# Side-chain recognition between a minibinder and holo-[acyl-carrier-protein] synthase

The target was holo-[acyl-carrier-protein] synthase from the Terrabacteria group.

Target sequence: MIKGIGIDICQISRMSLDLYKKILTHEEILLYNDLKHEQRKKEFLAGRFSAKEAIYKALSALEKDIYMQDIVILYDDKNKPYVSKPIYKDKHIWISISHEKEYAIAQAIVESIEK

Starting minibinder sequence: GLEEIFEEFKEAMKELAGVPPGNLEDLIDAFAKELAKAYRDNGYPVSAALLRKSFFDALADIEERRDFFLSIRQR

The predicted pose of the binder on its target:
């Protein structure tokens, strides 16, 4: 059962690289620092900002105090992004992040786990 | 499954991001109804009203994020 949906869109060119500490957790900064080009860094930050906003919106009826630093997004074995934190016993957070020309687009779906 | 639903969301958001405000409501209504059908066909009953609200909320945020520093949620 879907418990919440969040969508966000962020214009990549408006992202400032000096915001990385406000958007990213320590684990994600390691990923960010491996990126060599500033455009790739802007795309990464815009994607993480939009994804974390989408997650916040999807969780807003369930979790009132969730912030950028509470959310960790990593890559799985197929290089797809996934939510490493937070983890719940009764629900799962699904995300999708894409970059289309000038925009990072993110979606989050919170699905209940049925026993 | 959810991957098809994610792709449909992605295409809808990409299309809506360039639309003037005066044209948004009819397009969002159409996308919300299509997407609600896709959710039902994949076993996830979600109302068109919830989807419609999600689209409007996302697009309203784009115009309000001119000062990116003030929009970032912090502890």
């Amino acid at each position: 059962m879907i418990k919440g949906i969040g969508i966000d869109i962020c214009q990549i060119s408006r992202m400032s690289l000096d915001l990385y500490k406000k958007i990213l957790t320590h684990e994600e900064i390691l990923l960010y620092n491996d990126l060599k080009h500033e455009q790739r860094k802007k795309e990464f930050l815009a994607g993480r900002f939009s994804a974390k906003e989408a997650i916040y919106k999807a969780l807003s009826a369930l979790e009132k105090d969730i912030y950028m630093q509470d959310i960790v997004i990593l890559y799985d074995d197929k290089n797809k992004p996934y939510v490493s934190k937070p983890i719940y016993k009764d629900k799962h957070i699904w995300i999708s992040i894409s970059h289309e020309k000038e925009y990072a687009i993110a979606q989050a779906i919170v699905e209940s786990i049925e026993k | 499954g959810l991957e098809e639903i994610f792709e449909e969301f992605k295409e809808a958001m990409k299309e809506l991001a360039g639309v003037p405000p005066g044209n948004l409501e009819d397009l969002i209504d159409a996308f919300a109804k299509e997407l609600a059908k896709a959710y039902r066909d994949n076993g996830y009953p979600v109302s068109a009203a919830l989807l419609r609200k999600s689209f409007f909320d996302a697009l309203a945020d784009i115009e309000e994020r001119r000062d990116f520093f003030l929009s970032i949620r912090q502890r």

All structures and binding outcomes described here were computed, not measured.

## Around target residues I2, W94 and I109

The first candidate carried Y44N, in a binder loop where the tyrosine lay against target I2 and E111 and formed a hydrogen bond to E111. With this change, affinity for the target was predicted to decrease, and the starting design was kept. The variant could not be placed reliably on the target. Asparagine can form hydrogen bonds, but it probably lacked the reach and broad surface of the aromatic ring.

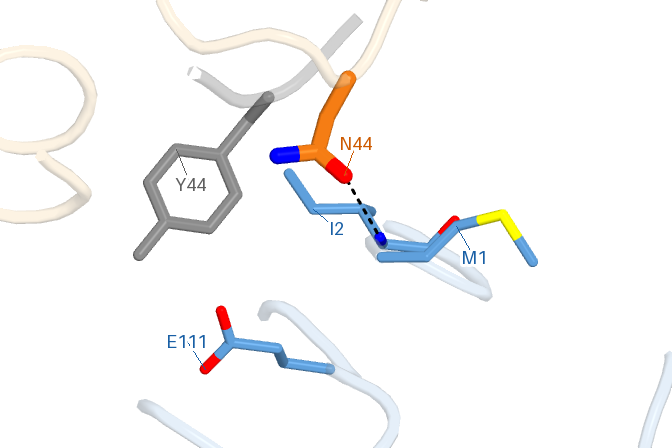
The Y44N change is shown with target M1, I2 and E111, with the old side chain in gray, the new one in orange and target residues in blue. Dashes in these pictures mark polar contacts in a single prediction; only those that persist from model to model count as bonds in the text.

The next change, I5Q, replaced an isoleucine in binder helix 1 that only grazed target I109. The variant had far lower predicted affinity than the best design so far and was set aside. No dependable binding arrangement emerged, and so slight a contact does not explain the loss. The isoleucine may have helped hold the binder's own helices together.

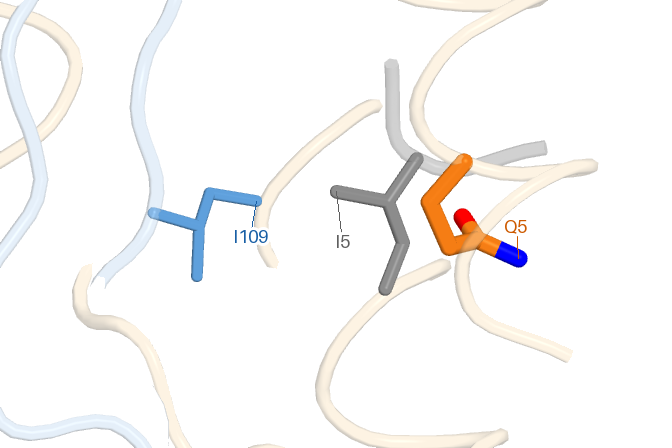
The I5Q change is shown beside target I109.

In the same helix, F6Y altered a phenylalanine that rested on target W94, I95, S96, Q107 and I109. This change greatly decreased the binder's computed affinity and was not kept. The position of the variant on the target was uncertain. Tyrosine differs only by a hydroxyl group, which suggests that this largely nonpolar site had no room for the addition or no partner to compensate for burying it.

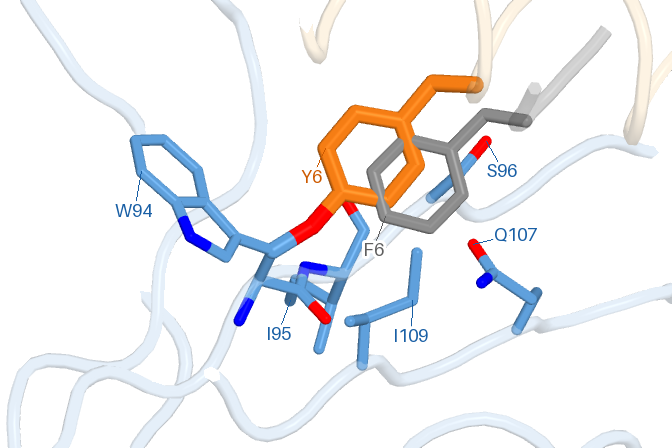
The F6Y change is shown among target W94, I95, S96, Q107 and I109.

## The charged patch at target D8, E53 and K57

R65K changed an arginine in the binder's C-terminal loop. It had formed salt bridges with target D8 and E53 and a backbone hydrogen bond to R14, while touching F49 and lying near the like charge of K57. Predicted affinity was essentially unaltered, and the starting design stayed in place. The lysine made no lasting target contact, and binder I72 lost its packing against target I23 and F49. The arginine's interactions apparently gave little net benefit, perhaps because pairing charges means stripping water from them.

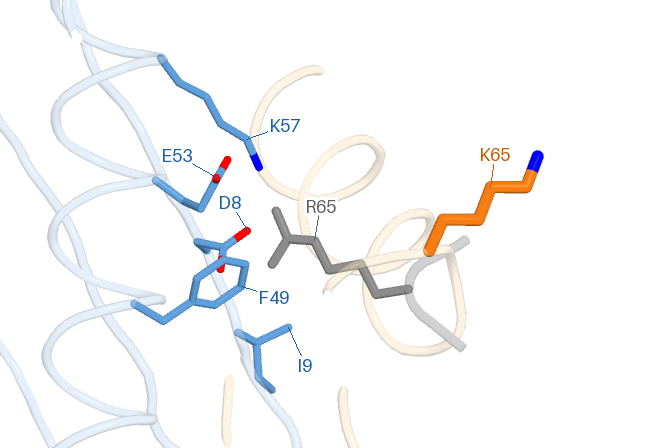
The R65K change is shown with target D8, I9, F49, E53 and K57.

In binder helix 3, D61S replaced an aspartate that paired with target K57 but also sat near the negative charge of target D8. Modelled binding after D61S was on par with that of the best design so far, and the change was not adopted. Serine did not engage the target consistently. Removing an attraction and a repulsion together may have left the balance much as it was.

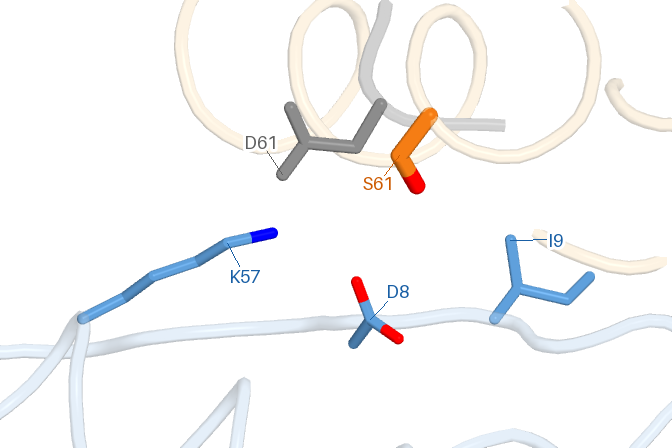
The D61S change is shown with target D8, I9 and K57.

## The two ends of binder helix 1

L2I changed a leucine at the start of binder helix 1 that leaned on target W94. With isoleucine there, affinity was expected to increase, and this candidate became the best design so far. Binder I2 kept the contact with target W94 and also reached I109, while binder F6 gained a backbone hydrogen bond to target Q107. Because the two side chains are isomers, the gain probably came from a shape better matched to this nonpolar surface. The candidates that followed all carried L2I.

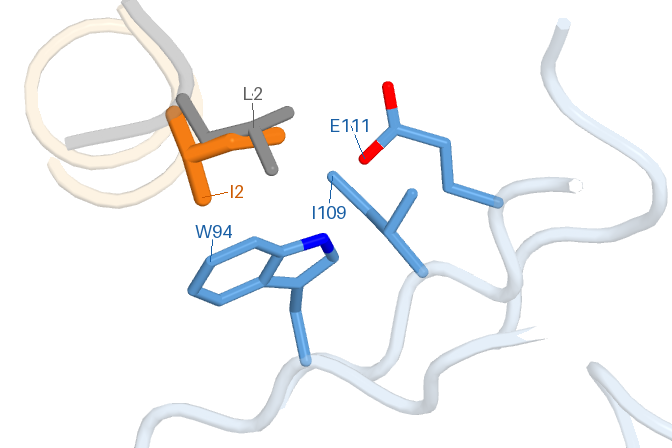
The L2I change is shown with target W94, I109 and E111.

Just beyond the other end of the helix, A17G removed a binder methyl group that touched target Y103. The variant's predicted affinity was similar to that of the best design so far, and alanine was retained. Glycine had no persistent contact. Elsewhere, binder F9 and A58 gained packing on target A106 and I9, respectively, and binder Y39 replaced F6 as a hydrogen-bond partner of target Q107. The methyl contact seemed dispensable or easily offset.

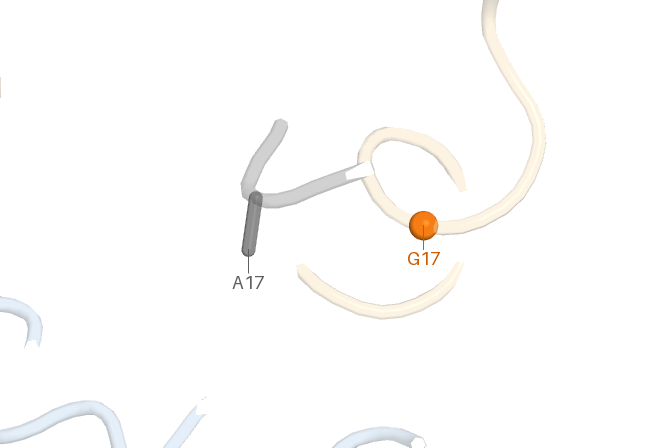
The A17G change is shown with the old binder laid onto the new pose and no target residue near enough to be drawn.

## The loops flanking binder helix 3

R65G removed the binder arginine's side chain altogether. In the best design so far, this residue paired with target D8 and E53, hydrogen-bonded to the backbone of I9, touched F49 and lay near K57. The change did not appreciably alter computed affinity and was not carried forward. Glycine held no regular contact, while binder F68 gained one with target C10. Together with R65K, this suggested that a residue can have many partners yet contribute little.

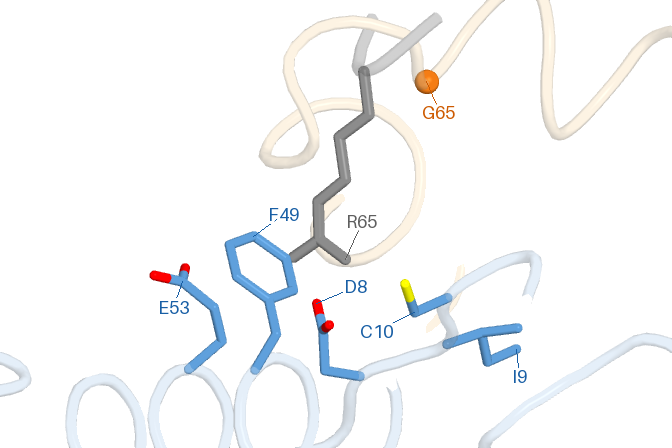
The R65G change is shown with target D8, I9, C10, F49 and E53.

D67S replaced a nearby binder aspartate that only brushed target R14. Predicted affinity was classed as unaltered, so the aspartate stayed. Serine brushed R14 just as lightly, and other contacts were traded: binder R73 gained packing on target Y56, for example, while binder A17 left target Y103. The position was probably too peripheral for its charge to matter much.

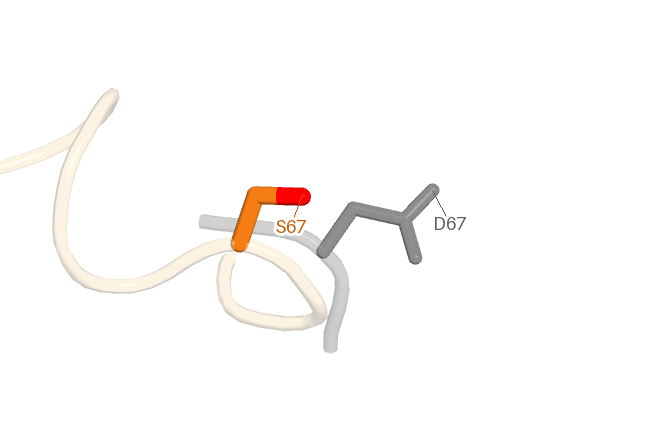
The D67S change is shown with no target residue close enough to be drawn.

In the binder loop preceding helix 3, V46D replaced a valine that packed against target I2. Computed binding was about level with that of the best design so far, which was kept. The aspartate found no stable partner, and the binder shifted. Among the altered contacts were new hydrogen bonds from binder S54 to the backbone of target I5 and from binder Y39 to target Q107. The loop may have let the new charge remain in water.

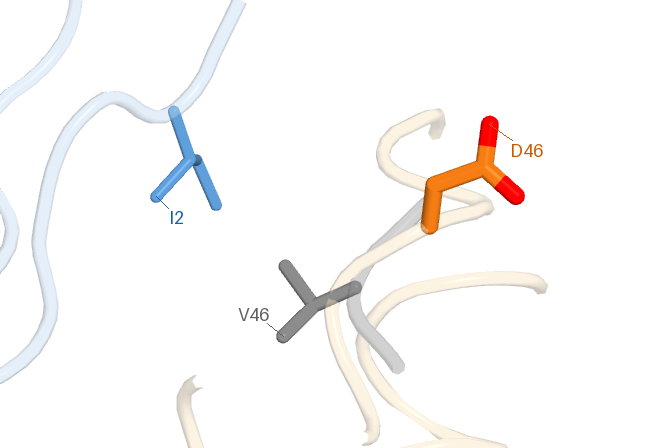
The V46D change is shown beside target I2.

## Along the target strand from I5 to I9

A58V changed an alanine in binder helix 3 that sat against target I7. With valine in its place, affinity was predicted to fall sharply, and the change was dropped. No trustworthy complex was obtained. Valine branches right next to the backbone, which could have crowded a close approach between helix and strand, and it also favors helices less than alanine does.

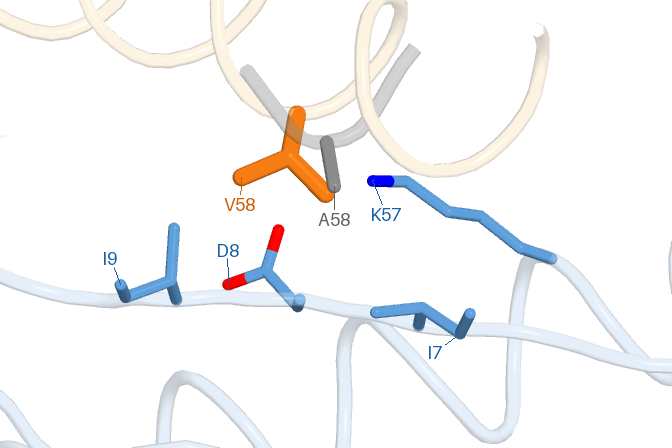
The A58V change is shown with target I7, D8, I9 and K57.

A58Y put an aromatic ring in place of the same alanine facing target I7. This variant had lower modelled affinity than the best design so far, and alanine remained. The tyrosine packed on target I9 instead, while binder S54 lost contact with target I7 and binder I62 with target I9. The ring seemed to gain its contact at its neighbors' expense. It cost less than the smaller valine, so shape probably mattered as well as volume.

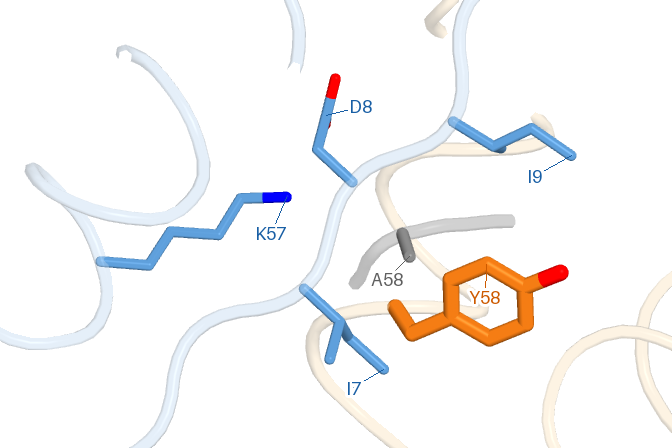
The A58Y change is shown with target I7, D8, I9 and K57.

In binder helix 2, Y39N replaced a tyrosine resting on target I109. The change greatly reduced the binder's predicted affinity and was discarded. The variant had no well-defined placement on the target. A short polar side chain may have left a gap in the interface, in the binder's own core, or in both.

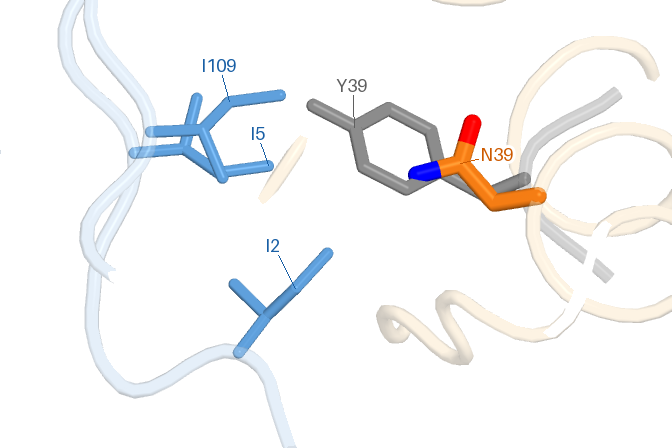
The Y39N change is shown with target I2, I5 and I109.

L51R changed a leucine in binder helix 3 that lay against target I5. Computed affinity was severely compromised, and leucine was kept. The complex was too uncertain for the arginine's contacts to be assigned. A likely cause was the placement of a long, charged side chain against a hydrocarbon surface that could not compensate for its loss of water.

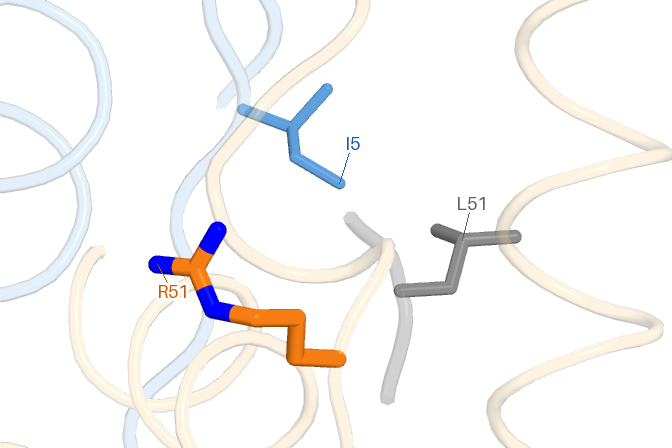
The L51R change is shown beside target I5, with the variant laid onto the earlier design's pose.

D61N substituted a neutral amide for the binder aspartate that bridged to target K57 and lay near target D8. Predicted binding was comparable to that of the best design so far, and the change was not taken up. Asparagine made no sustained contact, although binder R73 gained a salt bridge with target E53, among other adjustments. As with serine, the result implied that the charge at position 61 brought little net advantage.

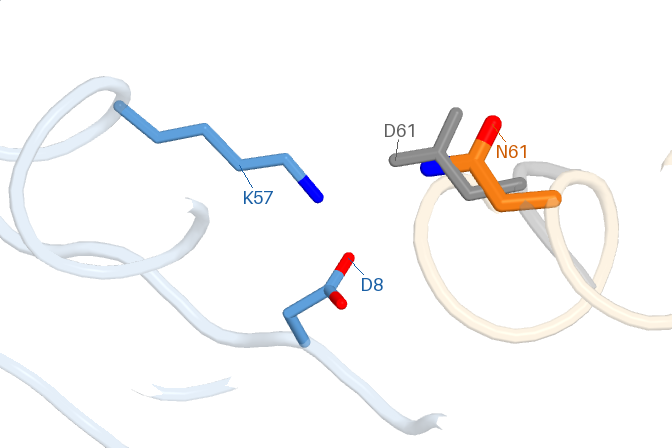
The D61N change is shown with target D8 and K57.

S54T added a methyl group to a serine of binder helix 3 that touched target I7. With this change, affinity was expected to decrease, so serine stayed. Threonine still touched I7, but binder L50 lost its packing on target I5, and some more distant contacts changed. The extra branch may have disturbed the seating of the helix on the strand.

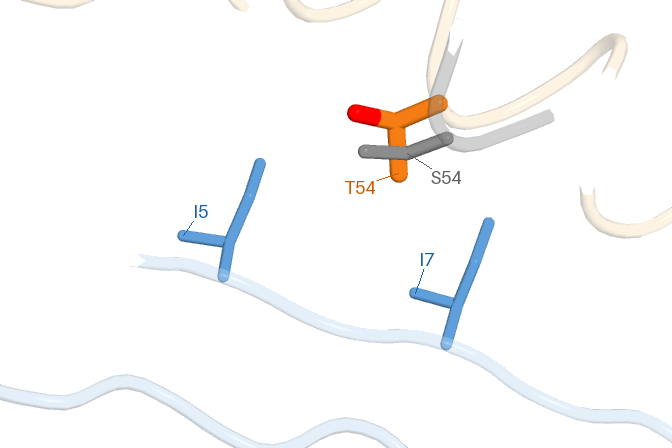
The S54T change is shown with target I5 and I7.

## Binder helices 1 and 3 across the target strands

F6L replaced the helix 1 phenylalanine that covered target W94, I95, S96, Q107 and I109 and made a backbone hydrogen bond to Q107. The variant had far higher predicted affinity than the best design so far and took its place, now carrying L2I+F6L.

Leucine kept all those partners except Q107, and the binder shifted on the target. Binder E3 gained packing on target W94, binder E7 a salt bridge with target K80, and binder F9 packing on target A106. Binder K10, M13 and A17 lost their contacts with target S98, I9 and Y103, respectively. A smaller nonpolar side chain probably let the helix settle more favorably, a reading that also fits the predicted loss with the larger, more polar tyrosine.

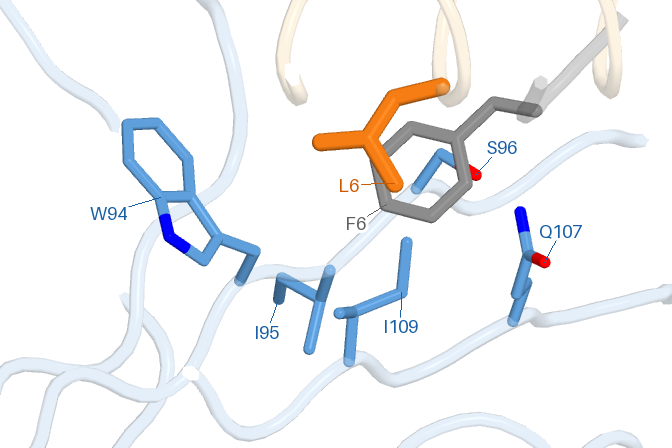
The F6L change is shown among target W94, I95, S96, Q107 and I109.

On this background, S54Q lengthened the binder side chain that lay against target I7. The change decreased the binder's modelled affinity and was not retained. Glutamine hydrogen-bonded to the backbone of target I5 and I7 and packed on G6 and I7. However, binder A58 lost its contact with target I7, and binder E7 its salt bridge with target K80. As with threonine, a residue larger than serine appeared to upset the surrounding fit, here despite new hydrogen bonds.

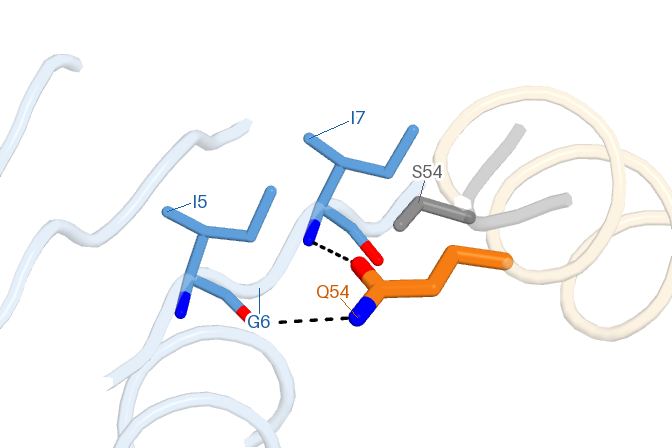
The S54Q change is shown with target I5, G6 and I7.

I62L changed an isoleucine in binder helix 3 that packed against target I9 and Q11 and made a backbone hydrogen bond to R14. Predicted binding after I62L was better than that of the best design so far, and the change was kept. Leucine touched target C10 as well as I9 and Q11, though without the hydrogen bond, and binder L16 gained packing on target Y103. Moving the branch away from the backbone may have suited both the helix and the target surface.

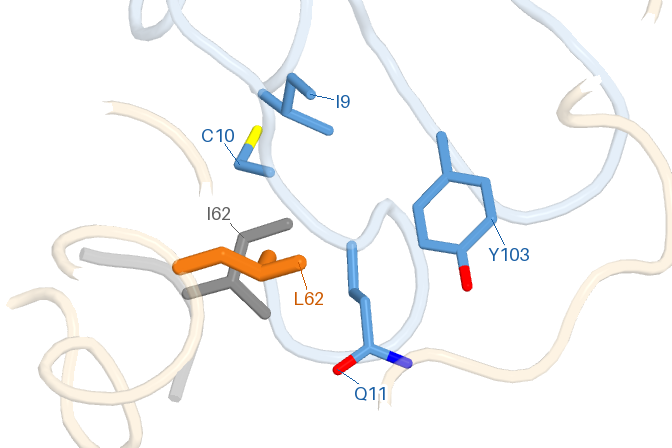
The I62L change is shown with target I9, C10, Q11 and Y103.

## The interface as a whole

The best design overall carried L2I+F6L+I62L. It was predicted to bind far better than the starting design, and its interface was modelled with confidence.

Final sequence: GIEEILEEFKEAMKELAGVPPGNLEDLIDAFAKELAKAYRDNGYPVSAALLRKSFFDALADLEERRDFFLSIRQR

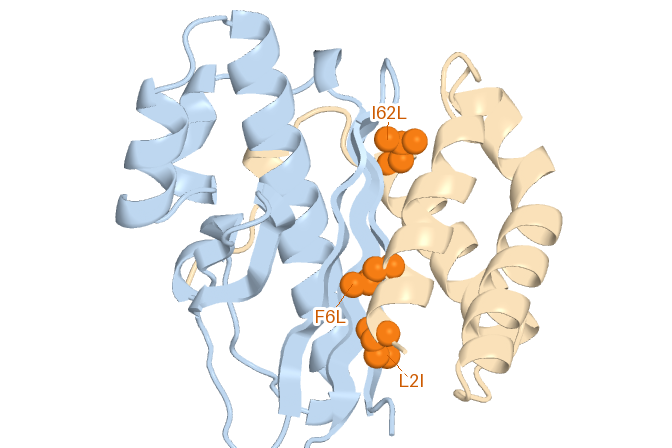
The whole final complex is shown with the target in pale blue, the binder in pale orange and the side chains that differ from the start as orange spheres.

The predictions favored a closely fitted nonpolar face laid across the target's strands. On binder helix 1, this meant isoleucine at position 2 and leucine at position 6, both against target W94 and I109. On helix 3, it meant leucine at position 51 against target I5 and at position 62 against target I9, C10 and Q11, with the small S54 and A58 between them over target I7. Tyrosine was preferred to asparagine at binder positions 39 and 44, near target I2, I109 and E111.

The predictions were largely indifferent to the changes tried at binder positions 17, 46, 61, 65 and 67, even when salt bridges disappeared. They disfavored larger side chains at positions 54 and 58, an aromatic ring at position 6, especially tyrosine, and the polar or charged replacements tried at positions 5, 39, 44 and 51. Every predicted gain came from keeping a contact hydrophobic while adjusting its shape.